# Designing a minibinder against a Weissella IrrE-like protein

The target is the IrrE N-terminal-like domain-containing protein from Weissella.

Target sequence, possibly one domain of the protein: MTDLINYLLFIAIRNDIKVVFSEDLDTYTPDLSVPSQRKVIINRNSNNNVSVAFRLAHELSHILFGSVEQNRVYAFSIGATKSSERIAHEQAMHIIAKYVFQDTPVEYRNYINFMESLGLPSYFEDMAREAVMQA

Starting binder sequence: MSEEKKKKKERLEELRKKLKKLLAIEDPKERQKKAKEQLEEFLKKEPSLSKSEKEDLSDYVAAIGADIDEDEIDDFFDSFIAN

The two are predicted to dock like this:
Amino acid sequence: MTDLINYLLFIAIRNDIKVVFSEDLDTYTPDLSVPSQRKVIINRNSNNNVSVAFRLAHELSHILFGSVEQNRVYAFSIGATKSSERIAHEQAMHIIAKYVFQDTPVEYRNYINFMESLGLPSYFEDMAREAVMQA
Amino acid sequence: MSEEKKKKKERLEELRKKLKKLLAIEDPKERQKKAKEQLEEFLKKEPSLSKSEKEDLSDYVAAIGADIDEDEIDDFFDSFIAN
């Protein structure tokens, strides 16, 4: 997990994205992406069961792959009803899977362990499997 | 600009100024608490925000306790008001 977070922070640096890990926000404050400022805020006090690594990759994806016209604020939501959240979940899985499975032949890749390590609910099984297979 | 739109802008500018003053508070938890109080007061005066606008504003205001500076607040509000 620490190696994965360092990899994601390297991506952020290469793309001029500021990442703030907040230790002091209340537990209900969502992680936040502000594309116009190229800034991501990760709430370390969050009561969210999704891993910090996935949430970081998700918020980075709003800046890396988001539309310029949606120049507002993105708050992390595990739901995928909005297309912007679905795209961010999908891209986050691709980013992480490429790192995690870079030396793993496809027939040995375990997408269930991938989901469990990231805290992803079963709703995302098809999305996670696709990202792991294509890594 | 309509009189309603002009008043909405003025109230948003007032909120911007109040949030920037809160940056002087060194304790991030107290800053977040005060920012949420300012938002509640603003929403009582400006009920016309859309659901999407309320959500964006609420999420941003809650994050004021993090490392957010005065220029970032200005950029957020410039964008929020322009739309």

All structures and outcomes here are computed rather than measured, with each effect judged by comparing predicted interfaces.

## Helices 3 and 4

In the binder's helix 3, Asp56 forms a salt bridge with target Arg72, and Asp59 rests against target Ala75. What happens with the replacements Asp56Gln and Asp59Leu?

The design ranks far better than the start and becomes the incumbent, the best so far and the basis for further replacements. Gln56 lies against target Arg72 and Val73 and hydrogen-bonds to the Val73 backbone, while Leu59 meets target Leu32, Val73 and Ala75. Binder Asp67 gains a salt bridge to target Lys18, and binder Tyr60 loses touch with target Val73. Leucine probably suits this nonpolar patch better than a charged aspartate, though neither replacement can be credited separately.

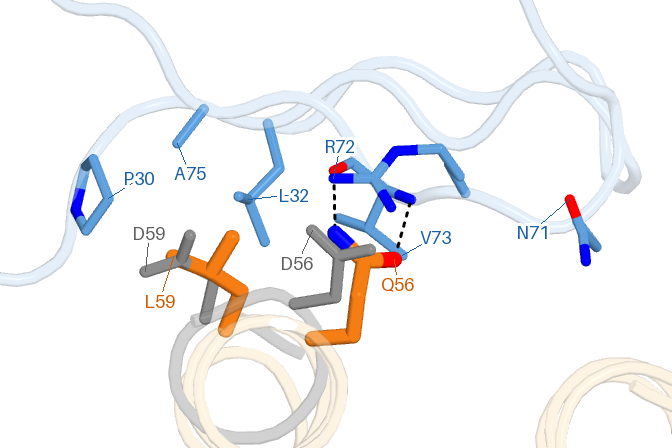
Asp56Gln and Asp59Leu with target Pro30, Leu32, Asn71, Arg72, Val73 and Ala75, with old side chains gray, new ones orange and target residues blue. These views use one predicted model apiece and draw its polar contacts as dashes; the text counts only contacts that most of the models share.

Binder Glu72, in helix 4, touches target Gln37 and Lys39, making a backbone hydrogen bond to the first and a salt bridge with the second. How does Glu72Tyr fare?

Predicted affinity is far lower. Tyr72 only leans on target Gln37, and binder Asp67 loses target Lys18 and Val20. A neutral ring cannot replace the charge pair, and a new salt bridge from binder Glu55 to target Lys82 apparently does not compensate.

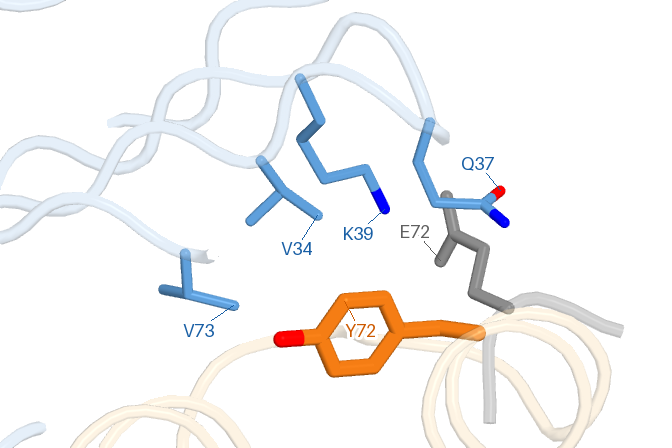
Glu72Tyr with target Val34, Gln37, Lys39 and Val73.

Binder Ala63, in helix 3, only grazes target Leu32 and Ile41. What does Ala63Met do?

It scores above the incumbent and is carried forward. Met63 settles against Leu32, Val34 and Ile41 on the target's strands. Its long, flexible side chain likely covers nonpolar surface that alanine can hardly reach.

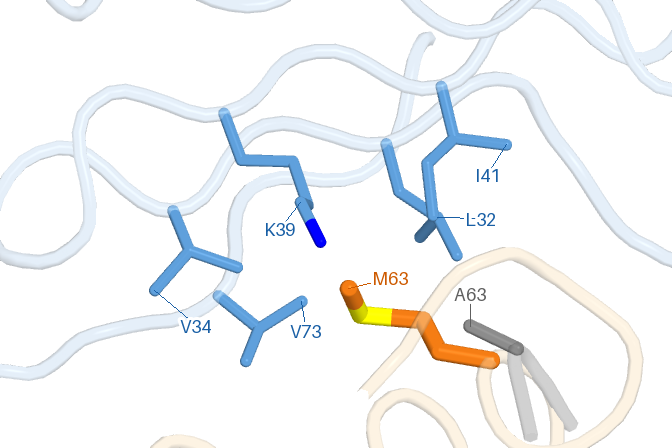
Ala63Met with target Leu32, Val34, Lys39, Ile41 and Val73.

In helix 4, binder Glu72 engages target Gln37 and Lys39, and binder Ser79 touches target Asn71. What follows from Glu72Tyr with Ser79Gly?

The design ranks far worse, and it cannot be placed reliably on the target. The tyrosine may be explanation enough, given its earlier result, although glycine could also loosen the helix.

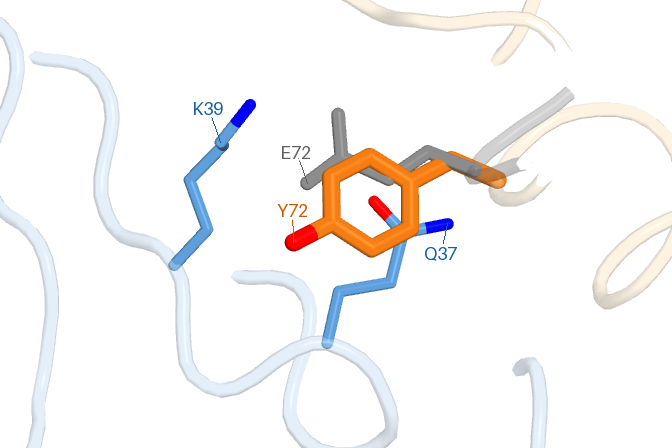
Glu72Tyr with target Gln37 and Lys39.

## The loop after helix 3 and the surrounding helices

Binder Lys29, in helix 2, lies against target Asp24, while Ala66, in a binder loop, touches target Leu25 and Ile41. How do Lys29Thr and Ala66Ile compare with the incumbent?

Together they are predicted to be very damaging. No dependable pose emerges, so the contacts cannot show which replacement is responsible.

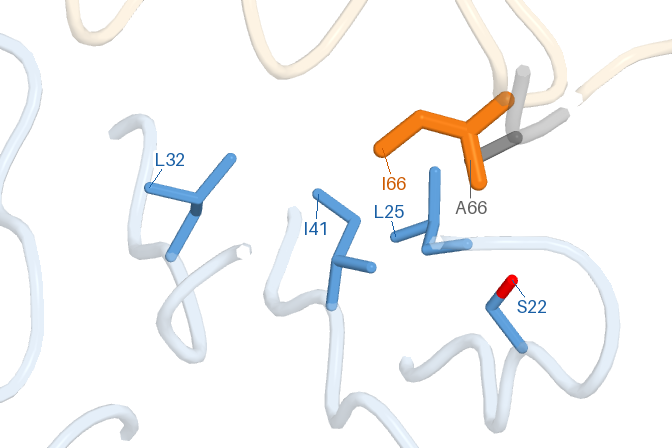
Ala66Ile with target Ser22, Leu25, Leu32 and Ile41.

Binder Gln56 contacts target Arg72 and Val73 and hydrogen-bonds to the latter's backbone. What is the effect of Gln56Leu?

This design scores far below the incumbent, and its position on the target is uncertain. Leucine's side chain cannot form hydrogen bonds, which suggests that glutamine's amide matters here.

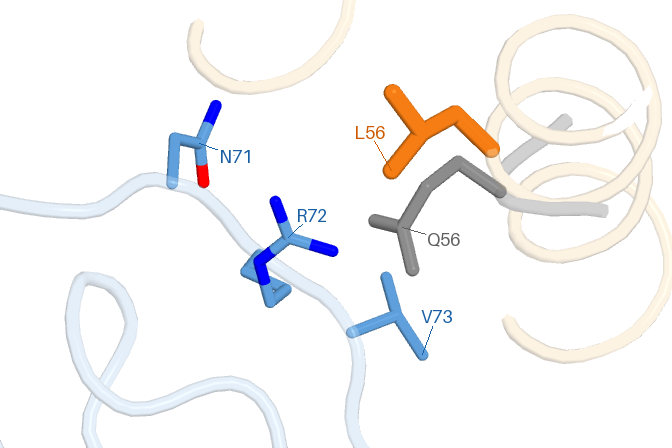
Gln56Leu, laid onto the earlier design's pose, with target Asn71, Arg72 and Val73.

Binder Asp75, in helix 4, just brushes target Gln37. Where does Asp75Ser rank?

It ranks about the same, so it is predicted to be tolerated but is not kept. Ser75 has equally faint contact with target Gln37, and neither side chain seems to contribute much.

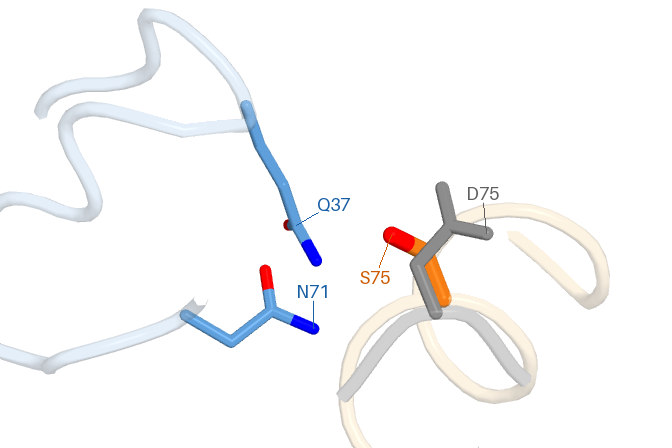
Asp75Ser with target Gln37 and Asn71.

Binder Ala66 sits against target Leu25 and Ile41. What does Ala66Ile do alone?

Predicted affinity is much lower, with no reliable pose. This replacement therefore needs no help from Lys29Thr to do harm. A bulky, branched side chain may fit poorly where the loop meets the target.

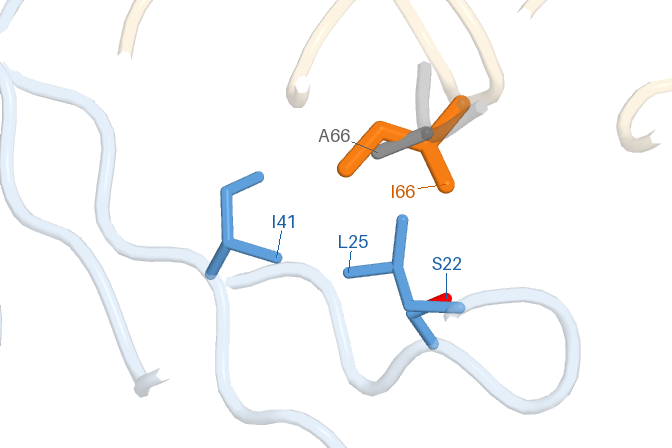
Ala66Ile with target Ser22, Leu25 and Ile41.

In helix 3, binder Ser52 scarcely reaches target Arg72, and binder Ile64 has no consistent target contact. What comes of Ser52Asp with Ile64Leu?

The pair is predicted to be advantageous, and both replacements enter the incumbent. Asp52 forms a salt bridge with target Arg72, giving it an acidic partner as binder Asp56 does in the starting design. Leu64 makes no lasting contact, so the charge pair is the likelier cause, though it is not tested alone.

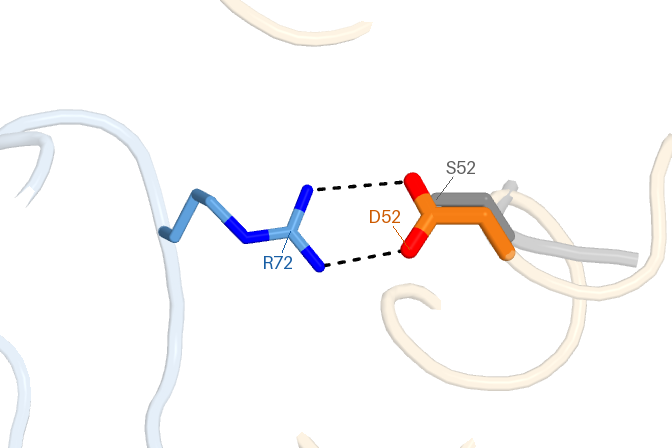
Ser52Asp with target Arg72.

## Helices 2 and 4

Binder Pro47 lies in a loop with no steady hold on the target, while binder Glu72 bonds to target Gln37 and Lys39. How does Pro47Lys with Glu72Tyr score?

It scores far below the incumbent. Lys47 finds no regular partner, and Tyr72 touches target Val34 and Gln37 without the salt bridge or backbone hydrogen bond. Binder Tyr60 and Phe76 also lose target Val73. The tyrosine is the likely cause.

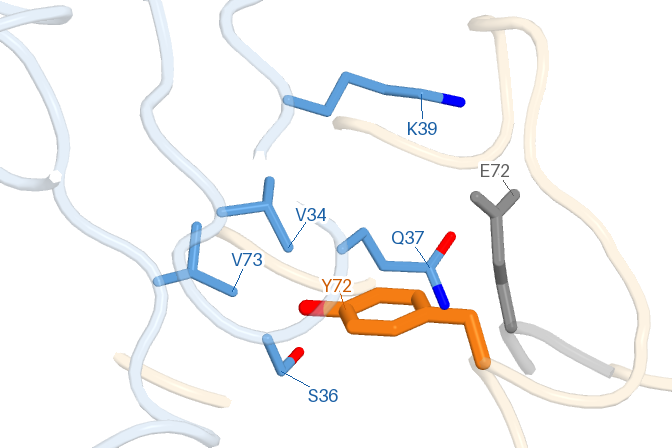
Glu72Tyr with target Val34, Ser36, Gln37, Lys39 and Val73.

Binder Lys29 touches target Asp24, and binder Phe80, in helix 4, has no persistent contact in the incumbent. What results from Lys29Thr and Phe80Ile?

The design ranks worse. Thr29 hydrogen-bonds to the backbone of target Asp24, Ile80 gains no contact, and binder Phe76 loses target Val73. Removing a positive charge beside an aspartate may be costly, or Ile80 may disturb helix 4.

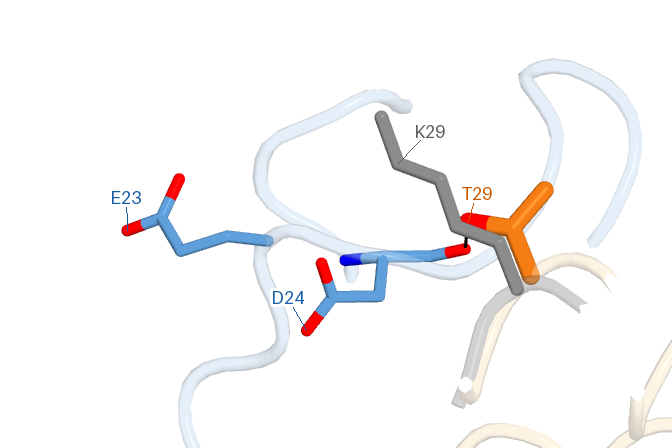
Lys29Thr with target Glu23 and Asp24.

Binder Glu72 has the same partners in this incumbent, target Gln37 and Lys39. What does Glu72Tyr do here by itself?

It is predicted to be severely damaging. Tyr72 rests on target Gln37 with both polar links gone. Binder Gln56 and Phe76 no longer pack against target Val73, nor binder Leu59 against target Pro30, suggesting that the glutamate helps seat the wider interface.

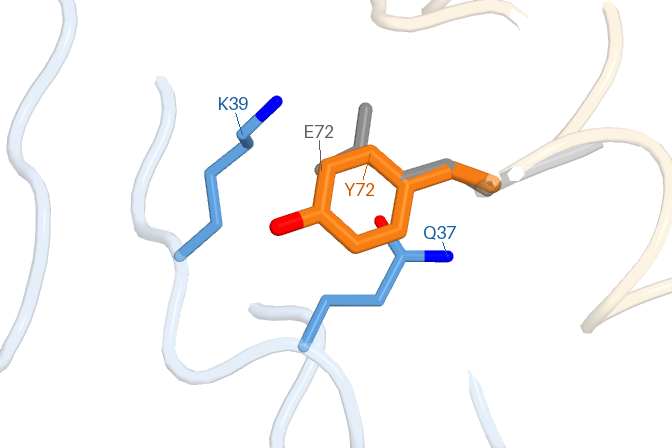
Glu72Tyr beside target Gln37 and Lys39.

Binder Lys8, in helix 1, makes no regular target contact, and binder Glu72 meets target Gln37 and Lys39. How do Lys8Arg and Glu72Tyr fare together?

Predicted affinity is far lower. Arg8 stays out of the interface, Tyr72 touches only target Gln37, and binder Asp67 loses its salt bridge to target Lys18. The loss of Glu72 probably accounts for the result.

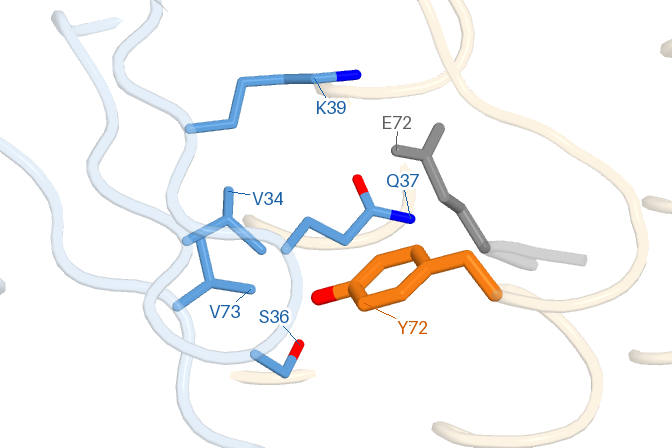
Glu72Tyr among target Val34, Ser36, Gln37, Lys39 and Val73.

## The target's strands and flanking loops

In the present incumbent, binder Ala66 touches only target Ile41. What does Ala66Ile do in this setting?

The design ranks worse, though the drop is smaller than before. Ile66 reaches target Leu25 as well as Ile41, but binder Met63 loses target Ile41. Binder Asp67 also loses its salt bridge to target Lys18 and its backbone hydrogen bond to target Lys39. The larger residue appears to gain contact at its neighbors' expense.

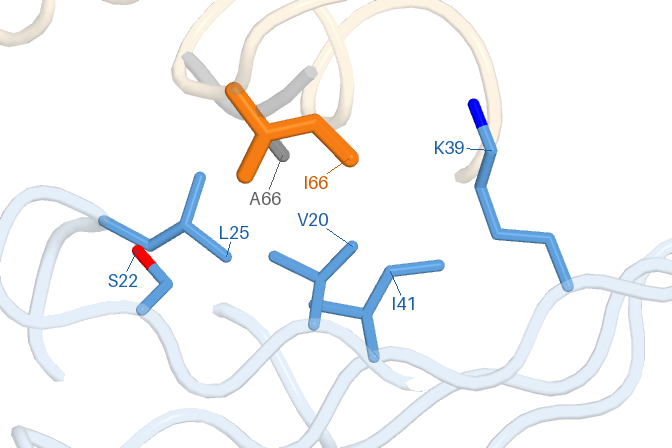
Ala66Ile with target Val20, Ser22, Leu25, Lys39 and Ile41.

With binder Ala66 against target Ile41 and binder Glu72 bonded to target Gln37 and Lys39, what happens when Ala66Ile and Glu72Tyr are combined?

The combination scores far below the incumbent. Ile66 meets target Leu25 and Ile41, Tyr72 keeps only its packing against target Gln37, and binder Gln32 loses target Leu25. Each replacement is unfavorable alone, and neither seems to relieve the other's cost.

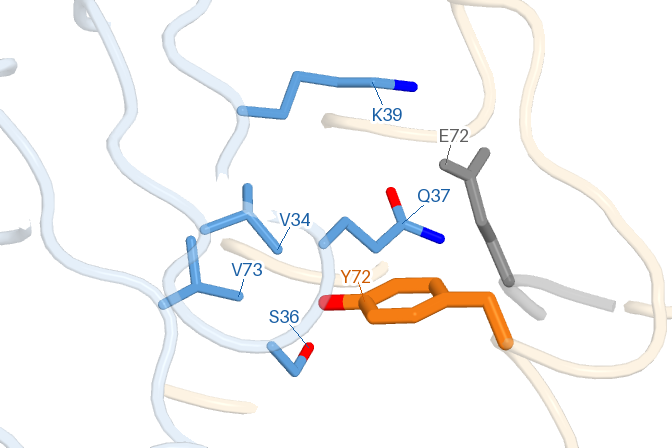
Glu72Tyr alongside target Val34, Ser36, Gln37, Lys39 and Val73.

Binder Tyr60, in helix 3, rests on target Val73 in the incumbent. What is predicted for Tyr60Phe?

Predicted affinity is lower. Phe60 still touches target Val73, and binder Met63 now does too, so the contacts do not explain the decline. The hydroxyl may have a role they do not capture.

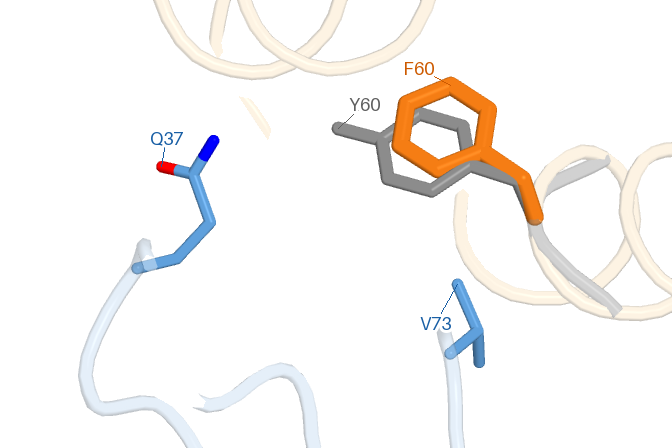
Tyr60Phe with target Gln37 and Val73.

Binder Lys29 lies against target Asp24, while binder Ser79 now only skims target Asn71. Where does a design with Lys29Glu and Ser79Gly rank?

It ranks worse than the incumbent. Glu29 still touches target Asp24, bringing two negative charges together, and Gly79 has no stable contact. Charge repulsion and a more flexible helix 4 are both plausible causes, and this design cannot separate them.

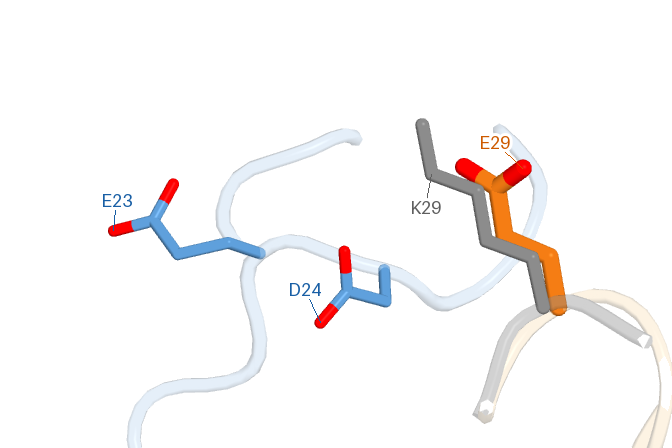
Lys29Glu with target Glu23 and Asp24.

Binder Lys29 and Ala66 touch target Asp24 and Ile41, respectively. How do Lys29Thr and Ala66Ile fare on this incumbent?

They are predicted to be highly damaging. Thr29 hydrogen-bonds to the backbone of target Asp24, Ile66 contacts target Leu25 and Ile41, and binder Asp67 loses its salt bridge to target Lys18. The drop exceeds that of Ala66Ile alone on the same incumbent, suggesting that Lys29Thr adds a cost despite its hydrogen bond.

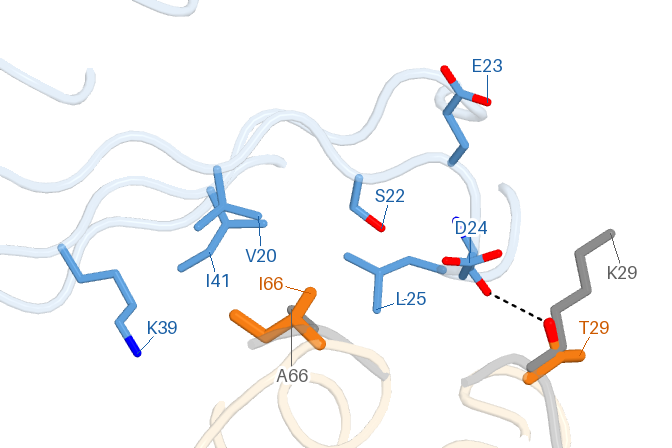
Ala66Ile and Lys29Thr with target Val20, Ser22, Glu23, Asp24, Leu25, Lys39 and Ile41.

## The whole interface

The best design carries Ser52Asp, Asp56Gln, Asp59Leu, Ala63Met and Ile64Leu. It ranks far better than the start, and its interface is predicted with confidence.

Its sequence: MSEEKKKKKERLEELRKKLKKLLAIEDPKERQKKAKEQLEEFLKKEPSLSKDEKEQLSLYVAMLGADIDEDEIDDFFDSFIAN

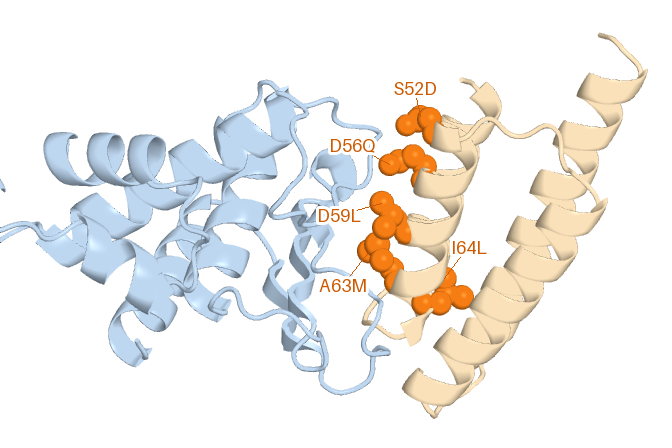
The final complex, with the target pale blue, the binder pale orange and side chains that differ from the start as orange spheres.

The predictions favor sizeable nonpolar side chains on binder helix 3, with Leu59 covering target Pro30, Leu32, Val73 and Ala75, and Met63 covering target Leu32, Val34 and Ile41. Binder Tyr60 and Phe76 add aromatic packing against target Val73, with tyrosine preferred to phenylalanine at position 60.

Around that patch, they favor matched polar partners. Binder Gln56 offers an amide to the backbone of target Val73, while the acidic binder residues Asp52, Asp67 and Glu72 pair with target Arg72, Lys18 and Lys39, respectively. On helix 2, lysine appears to suit position 29, beside target Asp24. Binder Gln32 hydrogen-bonds to target Asp26 and Thr29, and binder Lys36 pairs with target Asp26, though neither position is varied.

The predictions argue against tyrosine at binder position 72, leucine at 56 and isoleucine in place of the small Ala66. Added nonpolar bulk seems to pay where it covers open hydrophobic surface, and to cost where it removes a well-placed polar link or crowds the loop.